# Fitting a helical minibinder to a Bosea response regulatory domain

How does a protein grip a surface where oily side chains sit among negative charges? This site, on a response regulatory domain-containing protein from an unclassified Bosea, mixes methionine and isoleucine with aspartate and glutamate. Covering nonpolar groups is generally favorable, but pulling water off a carboxylate is costly unless a partner replaces it.

The binder has 70 residues and faces the site with two helices. Every structure and binding outcome here is a computer prediction, not a measurement.

Target sequence: MSSLVVLVVEDDAMIRMDVVSMIEDAGIEVVEASNADEAILLLESRPEITVVFTDIEMPGSMNGLKLAFAVRDRWPPVTIIIASGRIRPQPDEMPTDVTFLRKPYSEASVMEAVRRAA

Starting binder: LEELKEILKDMMEDLRDMNRELRKMGSRDARELVRILRAMEKILITIYWAVQELEEELRRRRGGGRRHHQ

Structure prediction before any mutation:
């Protein structure tokens, strides 16, 4: 039985709490970050993190994409899930081998993406 | 609108705390109640999205909102 640890990166606390609840309900450990700097620190201190779930939709910024590139560069085995509601990056504007979810995402689609990372 | 968003956040935090306590109990009844509170969380997040869209639209309609249009 593999141990999944999902890092959820979302600056909006309401949206973050919603996603965390979905994943915790499945019995999967979740680590939270409200910005990319916190996410990087957690990845450096928590080597058990196997999945990064990040929202790229933020006012005036695409910070989730920058984070996704950093994760692919520094932690290649980590699976990256990117969520967006309105922003549709081109496939060549995202790191390789990322999973993309459209908001609003269902619990089923989130859990499917997370379980595929196992 | 910012006050409403704070109220929704506080409500969500309360529901999440209640869910965590019920999950510690582990009973069948507690798990069923968790699912009910879960549905309430979904309602709150739906309202939250609607509030954010309204807030953004109002910002665009104010003089400053035209400048934020990119």

Each mutant is made from, and compared with, the working design, meaning the best binder so far.

## 1. E41Q and Q52L

Incorporating E41Q and Q52L is predicted to boost affinity greatly. In helix 2, E41 only grazes the target's S21, whereas Q41 hydrogen-bonds to it and removes a negative charge from beside an acidic surface. L52 gives up the hydrogen bond from Q52 to the target's D12.

Elsewhere, the binder's R20 gains salt bridges to target E24 and E32, and R23 settles against E24, while R16 loses its bond to target S21 and R38 its bridge to target D25. Better charge matching may explain the gain, though neither substitution is tested alone. This mutant becomes the working design.

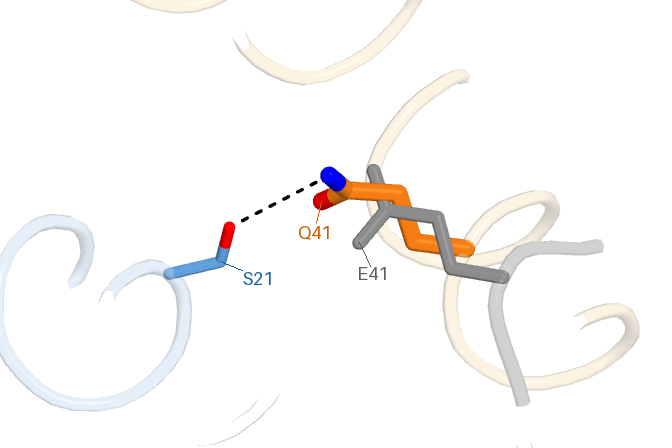
E41Q beside target S21, with the old side chain gray, the new one orange and target residues blue. In every panel, a dashed line is a polar contact in that particular model; the text goes by what most predictions agree on, which may be fewer bonds.

## 2. I45F and Y48L

Applied to the working design, I45F with Y48L strongly disfavors predicted binding. In helix 2, I45 rests on the target's M14, I15 and D18, while Y48 covers target D12, M14 and I15 and hydrogen-bonds to D12. The mutant has no reliable placement, so its contacts are unknown. Phenylalanine may crowd the patch, and leucine cannot supply the hydrogen bond. Both are dropped.

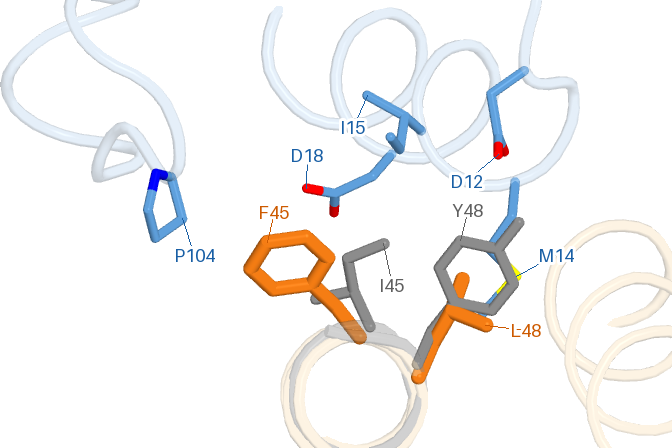
I45F and Y48L, overlaid on the earlier design's pose, near target D12, M14, I15 and D18.

## 3. E13D, R38H and Y48F

E13D, R38H and Y48F together produce much looser predicted binding than the working design. Beforehand, E13 in helix 1 lies against the target's M17, and R38 in helix 2 forms salt bridges with target D18 and E107 while touching S21. No convincing complex emerges afterward. Aspartate is shorter, histidine is mostly uncharged, and phenylalanine lacks the hydroxyl that Y48 offers target D12, so any of them could contribute. None is kept.

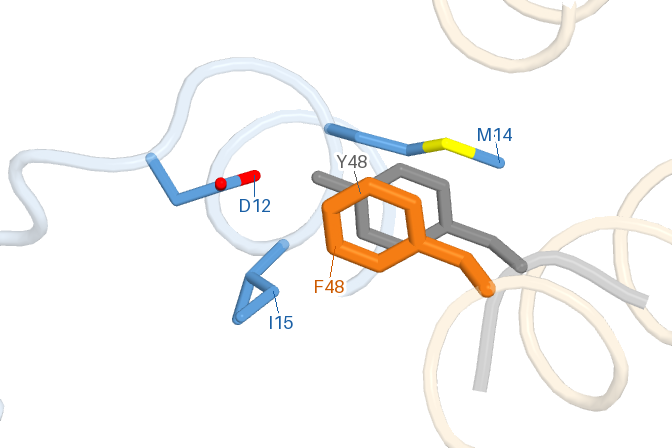
Y48F beside target D12, M14 and I15.

## 4. R23N, R38N and L44R

Here is what R23N, R38N and L44R do to this binder: they sharply lower predicted affinity. R23 in helix 1 pairs with the target's E24 and D25, so the two asparagines remove charged partners on both helices. L44R puts a charge where leucine skims the target's nonpolar M14. These are plausible costs, but the mutant's position is too uncertain to inspect. The working design stands.

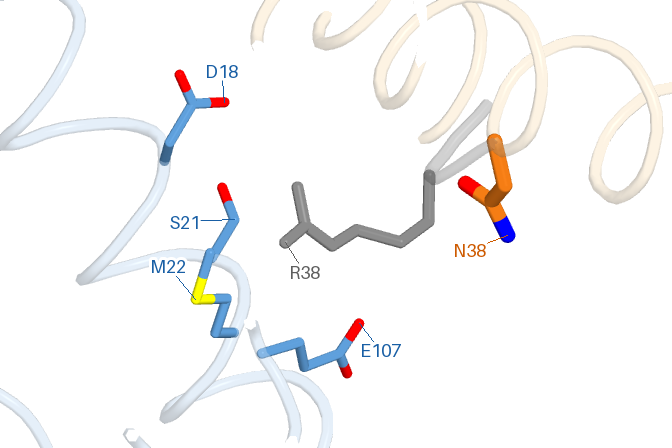
R38N near target D18, S21, M22 and E107.

## 5. L8Q, Y48N and E56M

Incorporating L8Q, Y48N and E56M is expected to reduce affinity greatly. L8 in helix 1 and Y48 in helix 2 both cover the target's M14, while E56 hardly reaches target R86. No dependable binding arrangement is found for the mutant. Putting polar amides in place of two groups that shield methionine is a reasonable suspect. The mutant is set aside.

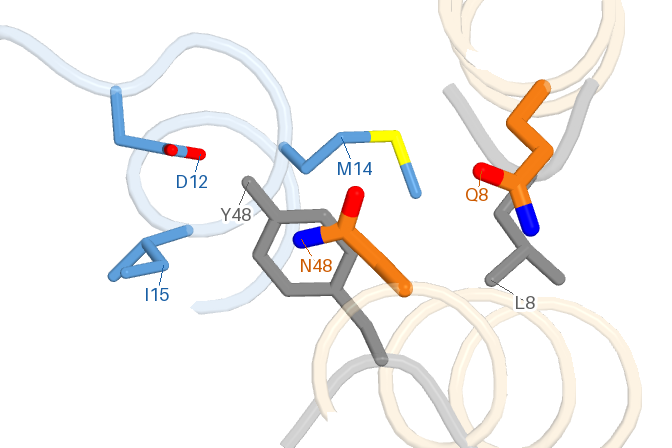
Y48N and L8Q around target D12, M14 and I15.

## 6. R38H and K42F

The pair R38H and K42F disfavors binding in the model. H38 touches and hydrogen-bonds to the target's D25, but abandons arginine's bridges to D18 and E107. F42, also in helix 2, loses lysine's bridge to target E107 and finds no lasting partner. The binder's R20 also lets go of target E32, and R23 of target E24. The new hydrogen bond apparently cannot repay the lost charge pairing, and neither substitution is kept.

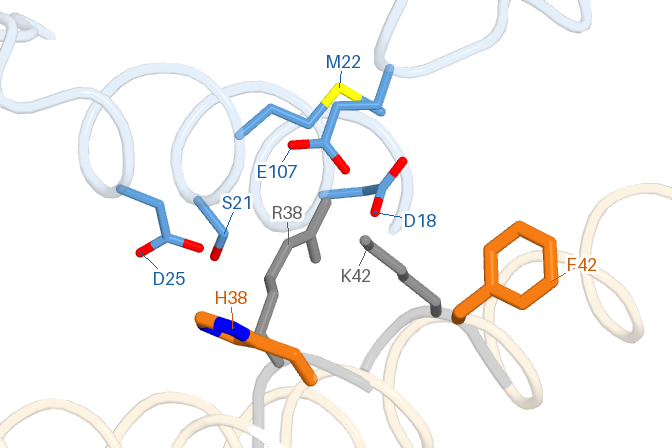
R38H and K42F near target D18, S21, D25 and E107.

## 7. R16Q and I45M

R16Q with I45M gives roughly equivalent predicted binding. In helix 1, Q16 leans on the target's M17 as arginine does. M45 covers the same target residues as isoleucine, M14, I15 and D18, suggesting that a flexible nonpolar chain can serve here. The binder's R59 also comes near the like-charged target R86. With no clear gain, the working design is unchanged.

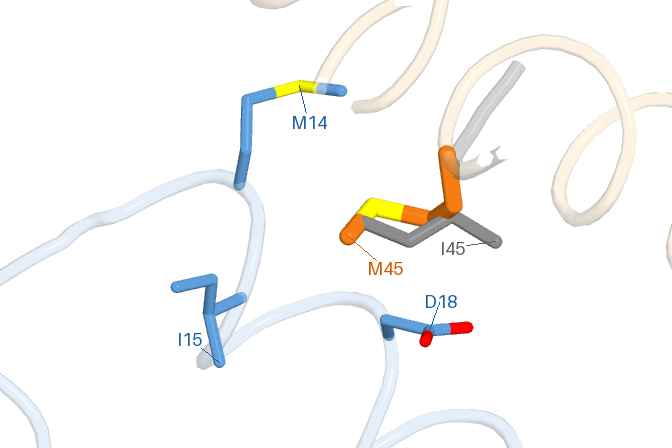
I45M against target M14, I15 and D18.

## 8. R38T and L44F

R38T and L44F lower predicted affinity by a large margin. T38 makes no persistent contact, probably being too short to replace arginine at the target's D18 and E107, and it carries no charge. F44, despite its bulk, only brushes target M14, just as leucine does. The binder's E56 gains contact with target R86, but R20 loses target E32 and R23 loses target E24. The mutant is discarded.

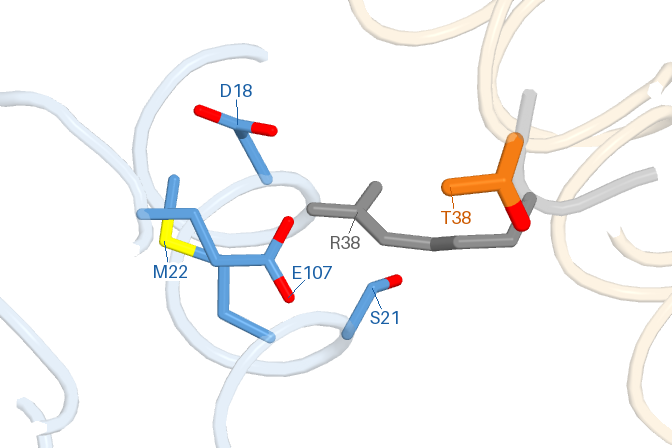
R38T near target D18, S21, M22 and E107.

## 9. M12F, R20Q and Y48N

Incorporating M12F, R20Q and Y48N should, by the prediction, reduce affinity severely. In helix 1, F12 adds the target's D18 to methionine's contacts with M14 and M17, while Q20 loses the bridges to target E24 and E32. N48 still hydrogen-bonds to target D12 and touches M14, but no longer covers D12 or I15.

The binder also shifts, and its R23 leaves target E24. Keeping the hydrogen bond at position 48 is not enough in this combination, which hints that the ring's coverage matters too. Nothing carries forward.

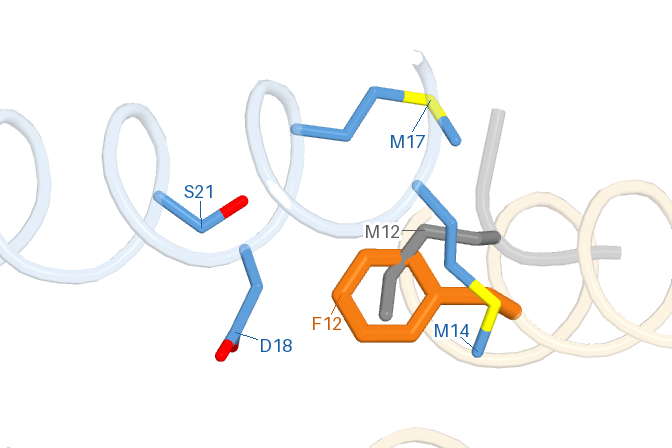
M12F among target M14, M17, D18 and S21.

## 10. R16E, R23Q and L44F

Applied to the working design, R16E, R23Q and L44F disfavor predicted binding. E16 still lies on the target's M17 but brings negative charge near target E24. Q23 forfeits arginine's salt bridges and barely reaches target D25, while F44 stays marginal to target M14. The binder's R38 trades target D18 for D25, and R20 loses target E32. Helix 1 probably becomes a poorer electrostatic match, and the mutant is dropped.

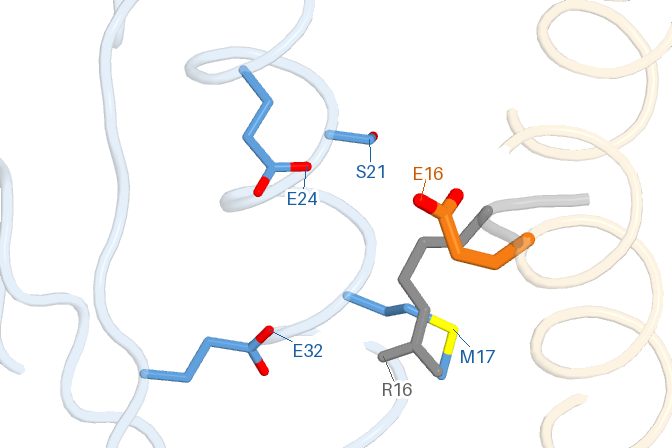
R16E near target M17, S21, E24 and E32.

## 11. R16E, R38V and L44I

R16E, R38V and L44I produce far looser binding in the model. E16 keeps contact with the target's M17 and I44 still skims target M14, but V38 offers target D18 and E107 nothing. The binder moves, separating its E13 from target M17 and its R20 from target E24 and E32. Removing positive charge from both helices is a likely cause. The working design stays.

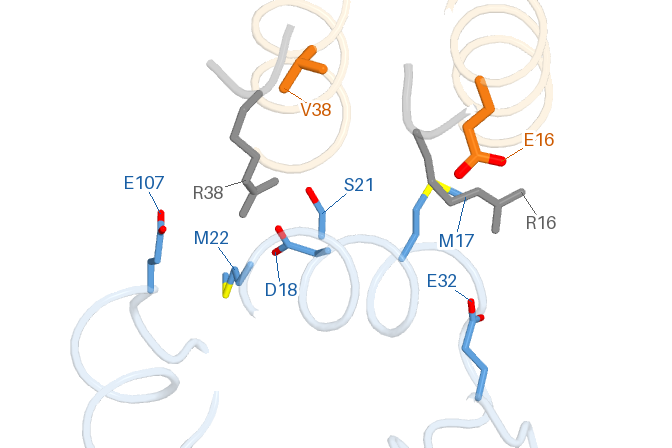
R38V and R16E near target M17, D18, E32 and E107.

## 12. D14V, L37I and K42I

Together, D14V, L37I and K42I raise predicted affinity. Binder positions 14, in helix 1, and 37, in helix 2, have no stable target contact before or after. I42 surrenders lysine's salt bridge and only grazes the target's E107. The binder's R23 gains contact with target D25, while R38 slips off target S21.

These contacts do not explain the improvement, though they suggest that the lysine bridge is dispensable. All three substitutions enter the working design.

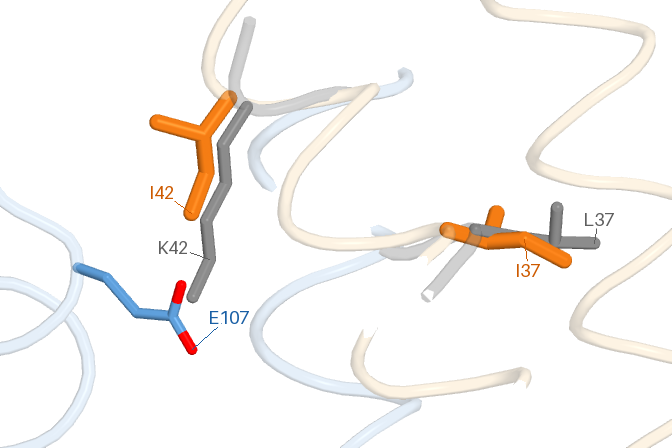
K42I and L37I, shown with target E107.

## 13. E13D and Q41M

Incorporating E13D and Q41M is predicted to reduce affinity. The shorter D13 scarcely reaches the target's M17, which glutamate rests against. M41 touches target S21 but lacks the amide with which glutamine hydrogen-bonds to it. Lost reach, lost hydrogen bonding or both could be responsible. The binder keeps E13 and Q41.

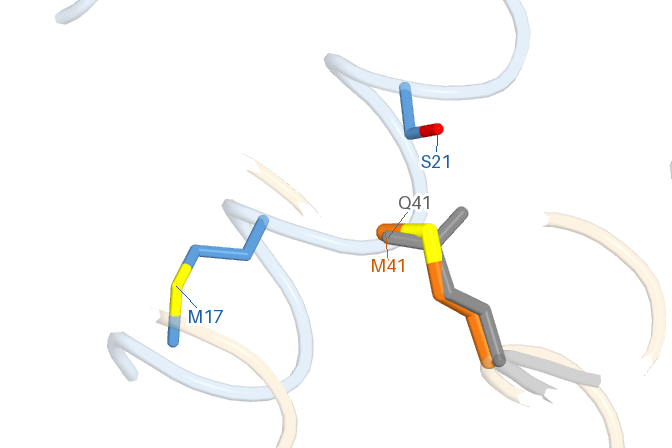
Q41M beside target M17 and S21.

## 14. R16Q and N19S

Applied to the working design, R16Q with N19S favors predicted binding. Q16 retains contact with the target's M17 and adds hydrogen bonds to that residue's backbone and to target S21. S19, also in helix 1, stays as marginal to target D25 as asparagine, and the binder's R23 loses its packing against D25.

The amide's new bonds are an attractive explanation. However, R16Q forms neither in mutant 7, where predicted binding is about level, so any benefit seems to depend on the surrounding sequence. Both substitutions carry forward.

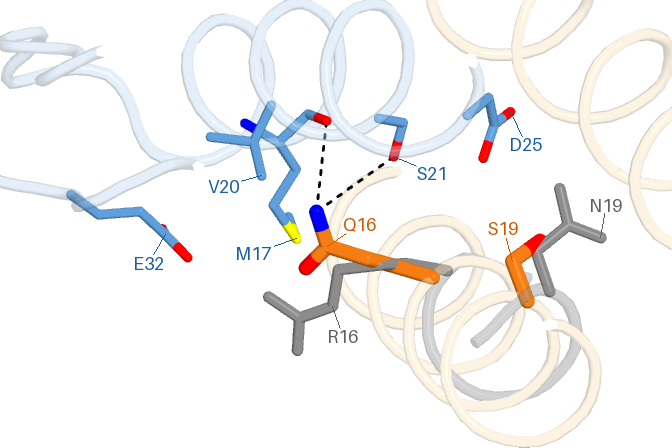
R16Q and N19S near target M17, V20, S21 and D25.

## 15. R20L and L52P

R20L and L52P produce much looser predicted binding than the working design. L20 cannot pair with the target's E24 and E32, P52 loses leucine's faint contact with target I15, and the binder's Q16 releases target S21. Proline also lacks the backbone NH that a helix needs, so distortion of helix 2 may compound the lost salt bridges. Neither is retained.

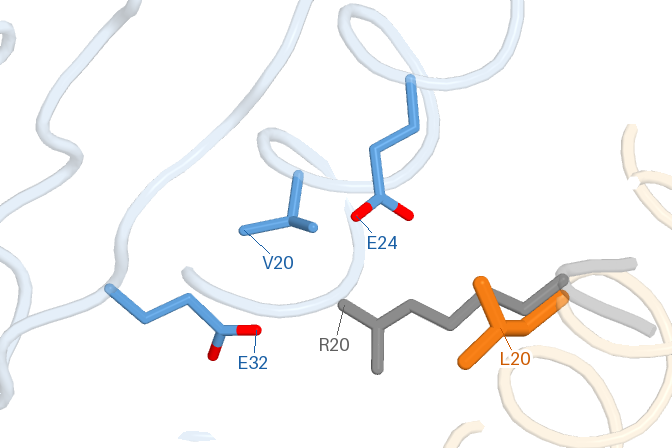
R20L near target V20, E24 and E32.

## 16. E13Q and R20A

Here is what E13Q and R20A do in the model: they lower affinity. Q13 preserves contact with the target's M17, whereas A20 leaves target E24 and E32 without their arginine. The binder's R38 gains packing on target S21 and D25, but Q16 loses its bond to S21. Position 20 is the likelier cause, since glutamine and leucine there also lose the bridges. The working design stands.

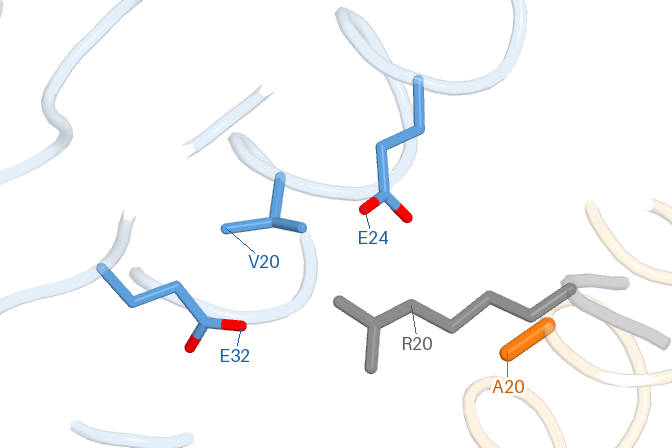
R20A near target V20, E24 and E32.

## 17. E13K and R38H

Incorporating E13K and R38H is expected to reduce affinity. K13 still rests on the target's M17 despite the reversed charge. H38 loses the bridges to target D18 and E107 and only brushes D25 and E107. The binder's S19 gains a hydrogen bond to target D25, while Q16 loses its bond to the backbone of target M17. Positive charge at position 13 apparently cannot stand in for R38, and the mutant is dropped.

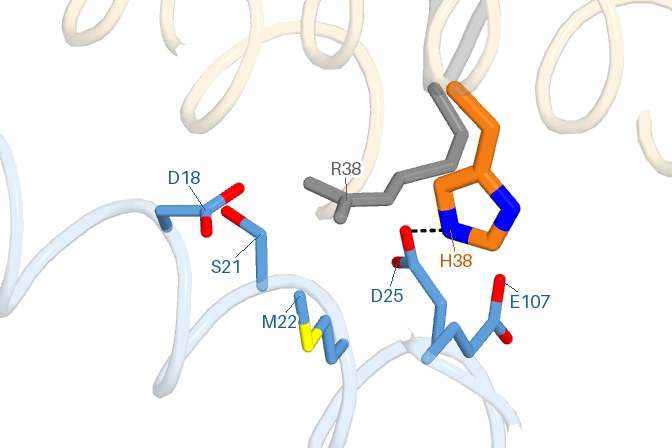
R38H near target D18, S21, D25 and E107.

## 18. M25I and V34I

M25I with V34I is roughly binding-neutral in the prediction. Binder position 25, in helix 1, has no regular target contact with either side chain. In helix 2, V34 rests on the target's D25, while I34 only skims it. These conservative changes seem to fall at a tolerant edge of the interface, and the working design remains as it is.

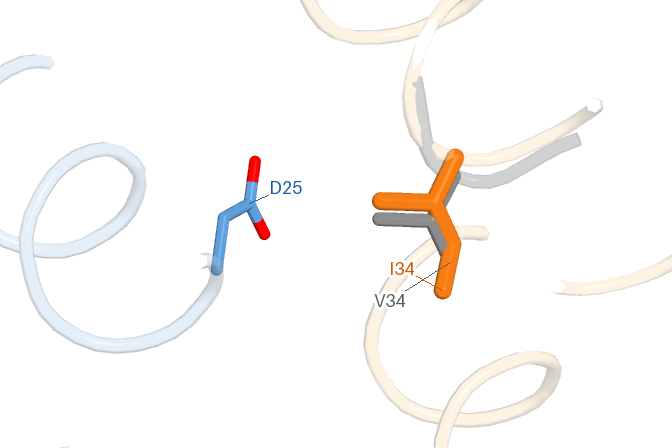
V34I beside target D25.

## 19. V34F, Q41L and Y48I

V34F, Q41L and Y48I produce far looser predicted binding. The original residues touch the target's D25 and hydrogen-bond to its S21 and D12, respectively. The mutant cannot be placed with confidence. Its replacements are all nonpolar, so unsatisfied polar groups on the target are a plausible cost, as is crowding by phenylalanine. None is kept.

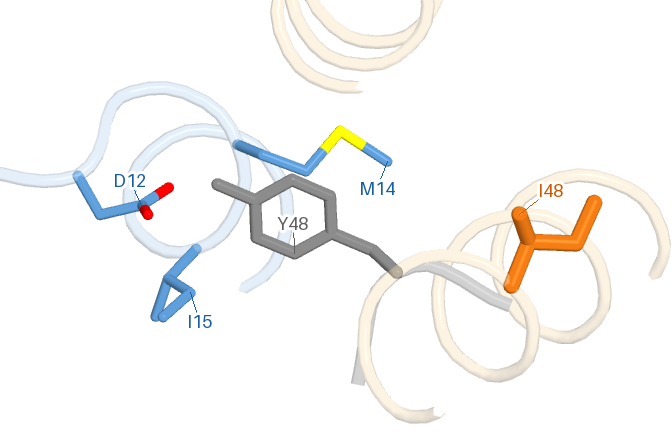
Y48I, overlaid on the earlier design's pose, near target D12, M14 and I15.

## What this target wants from a binder

The best design is mutant 14, carrying D14V, R16Q, N19S, L37I, E41Q, K42I and Q52L. It has a confidently modelled interface and is predicted to bind far better than the starting binder.

Final binder: LEELKEILKDMMEVLQDMSRELRKMGSRDARELVRIIRAMQIILITIYWAVLELEEELRRRRGGGRRHHQ

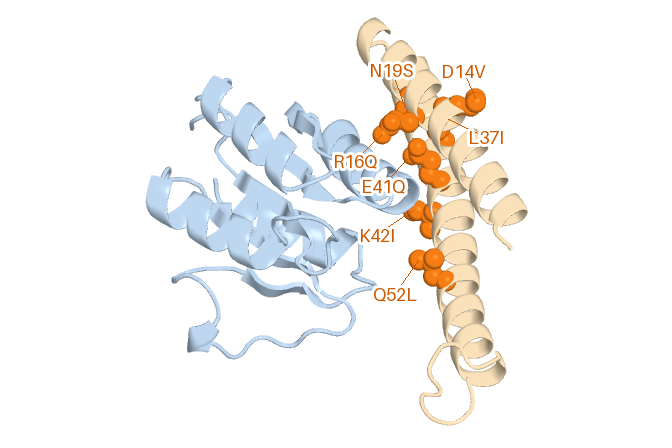
The final complex, with the target pale blue, the binder pale orange and side chains that differ from the start as orange spheres.

Because the substitutions come in groups, preferences at single positions are inferences. The predictions favor covering the target's M14, I15 and M17 with the binder's L8, M12, I45 and Y48, with W49 extending to target K103 and P104. Position 45 appears to accept isoleucine or methionine, and position 13 seems to need enough length to reach target M17. Tyrosine at 48 combines broad coverage with a hydrogen bond to target D12, and every mutant replacing it is predicted to fare much worse.

Around that patch, the predictions favor long, positive side chains: R20 for target E24 and E32, R23 for target E24 and D25, and R38 for target D18 and E107. Between these groups, they favor neutral glutamines at binder positions 16 and 41, hydrogen-bonding to target S21.

They argue against shortening or neutralizing those arginines, placing glutamate at 16 or 41, putting proline in helix 2, and swapping the hydrogen-bonding side chains at 41 and 48 for purely nonpolar ones.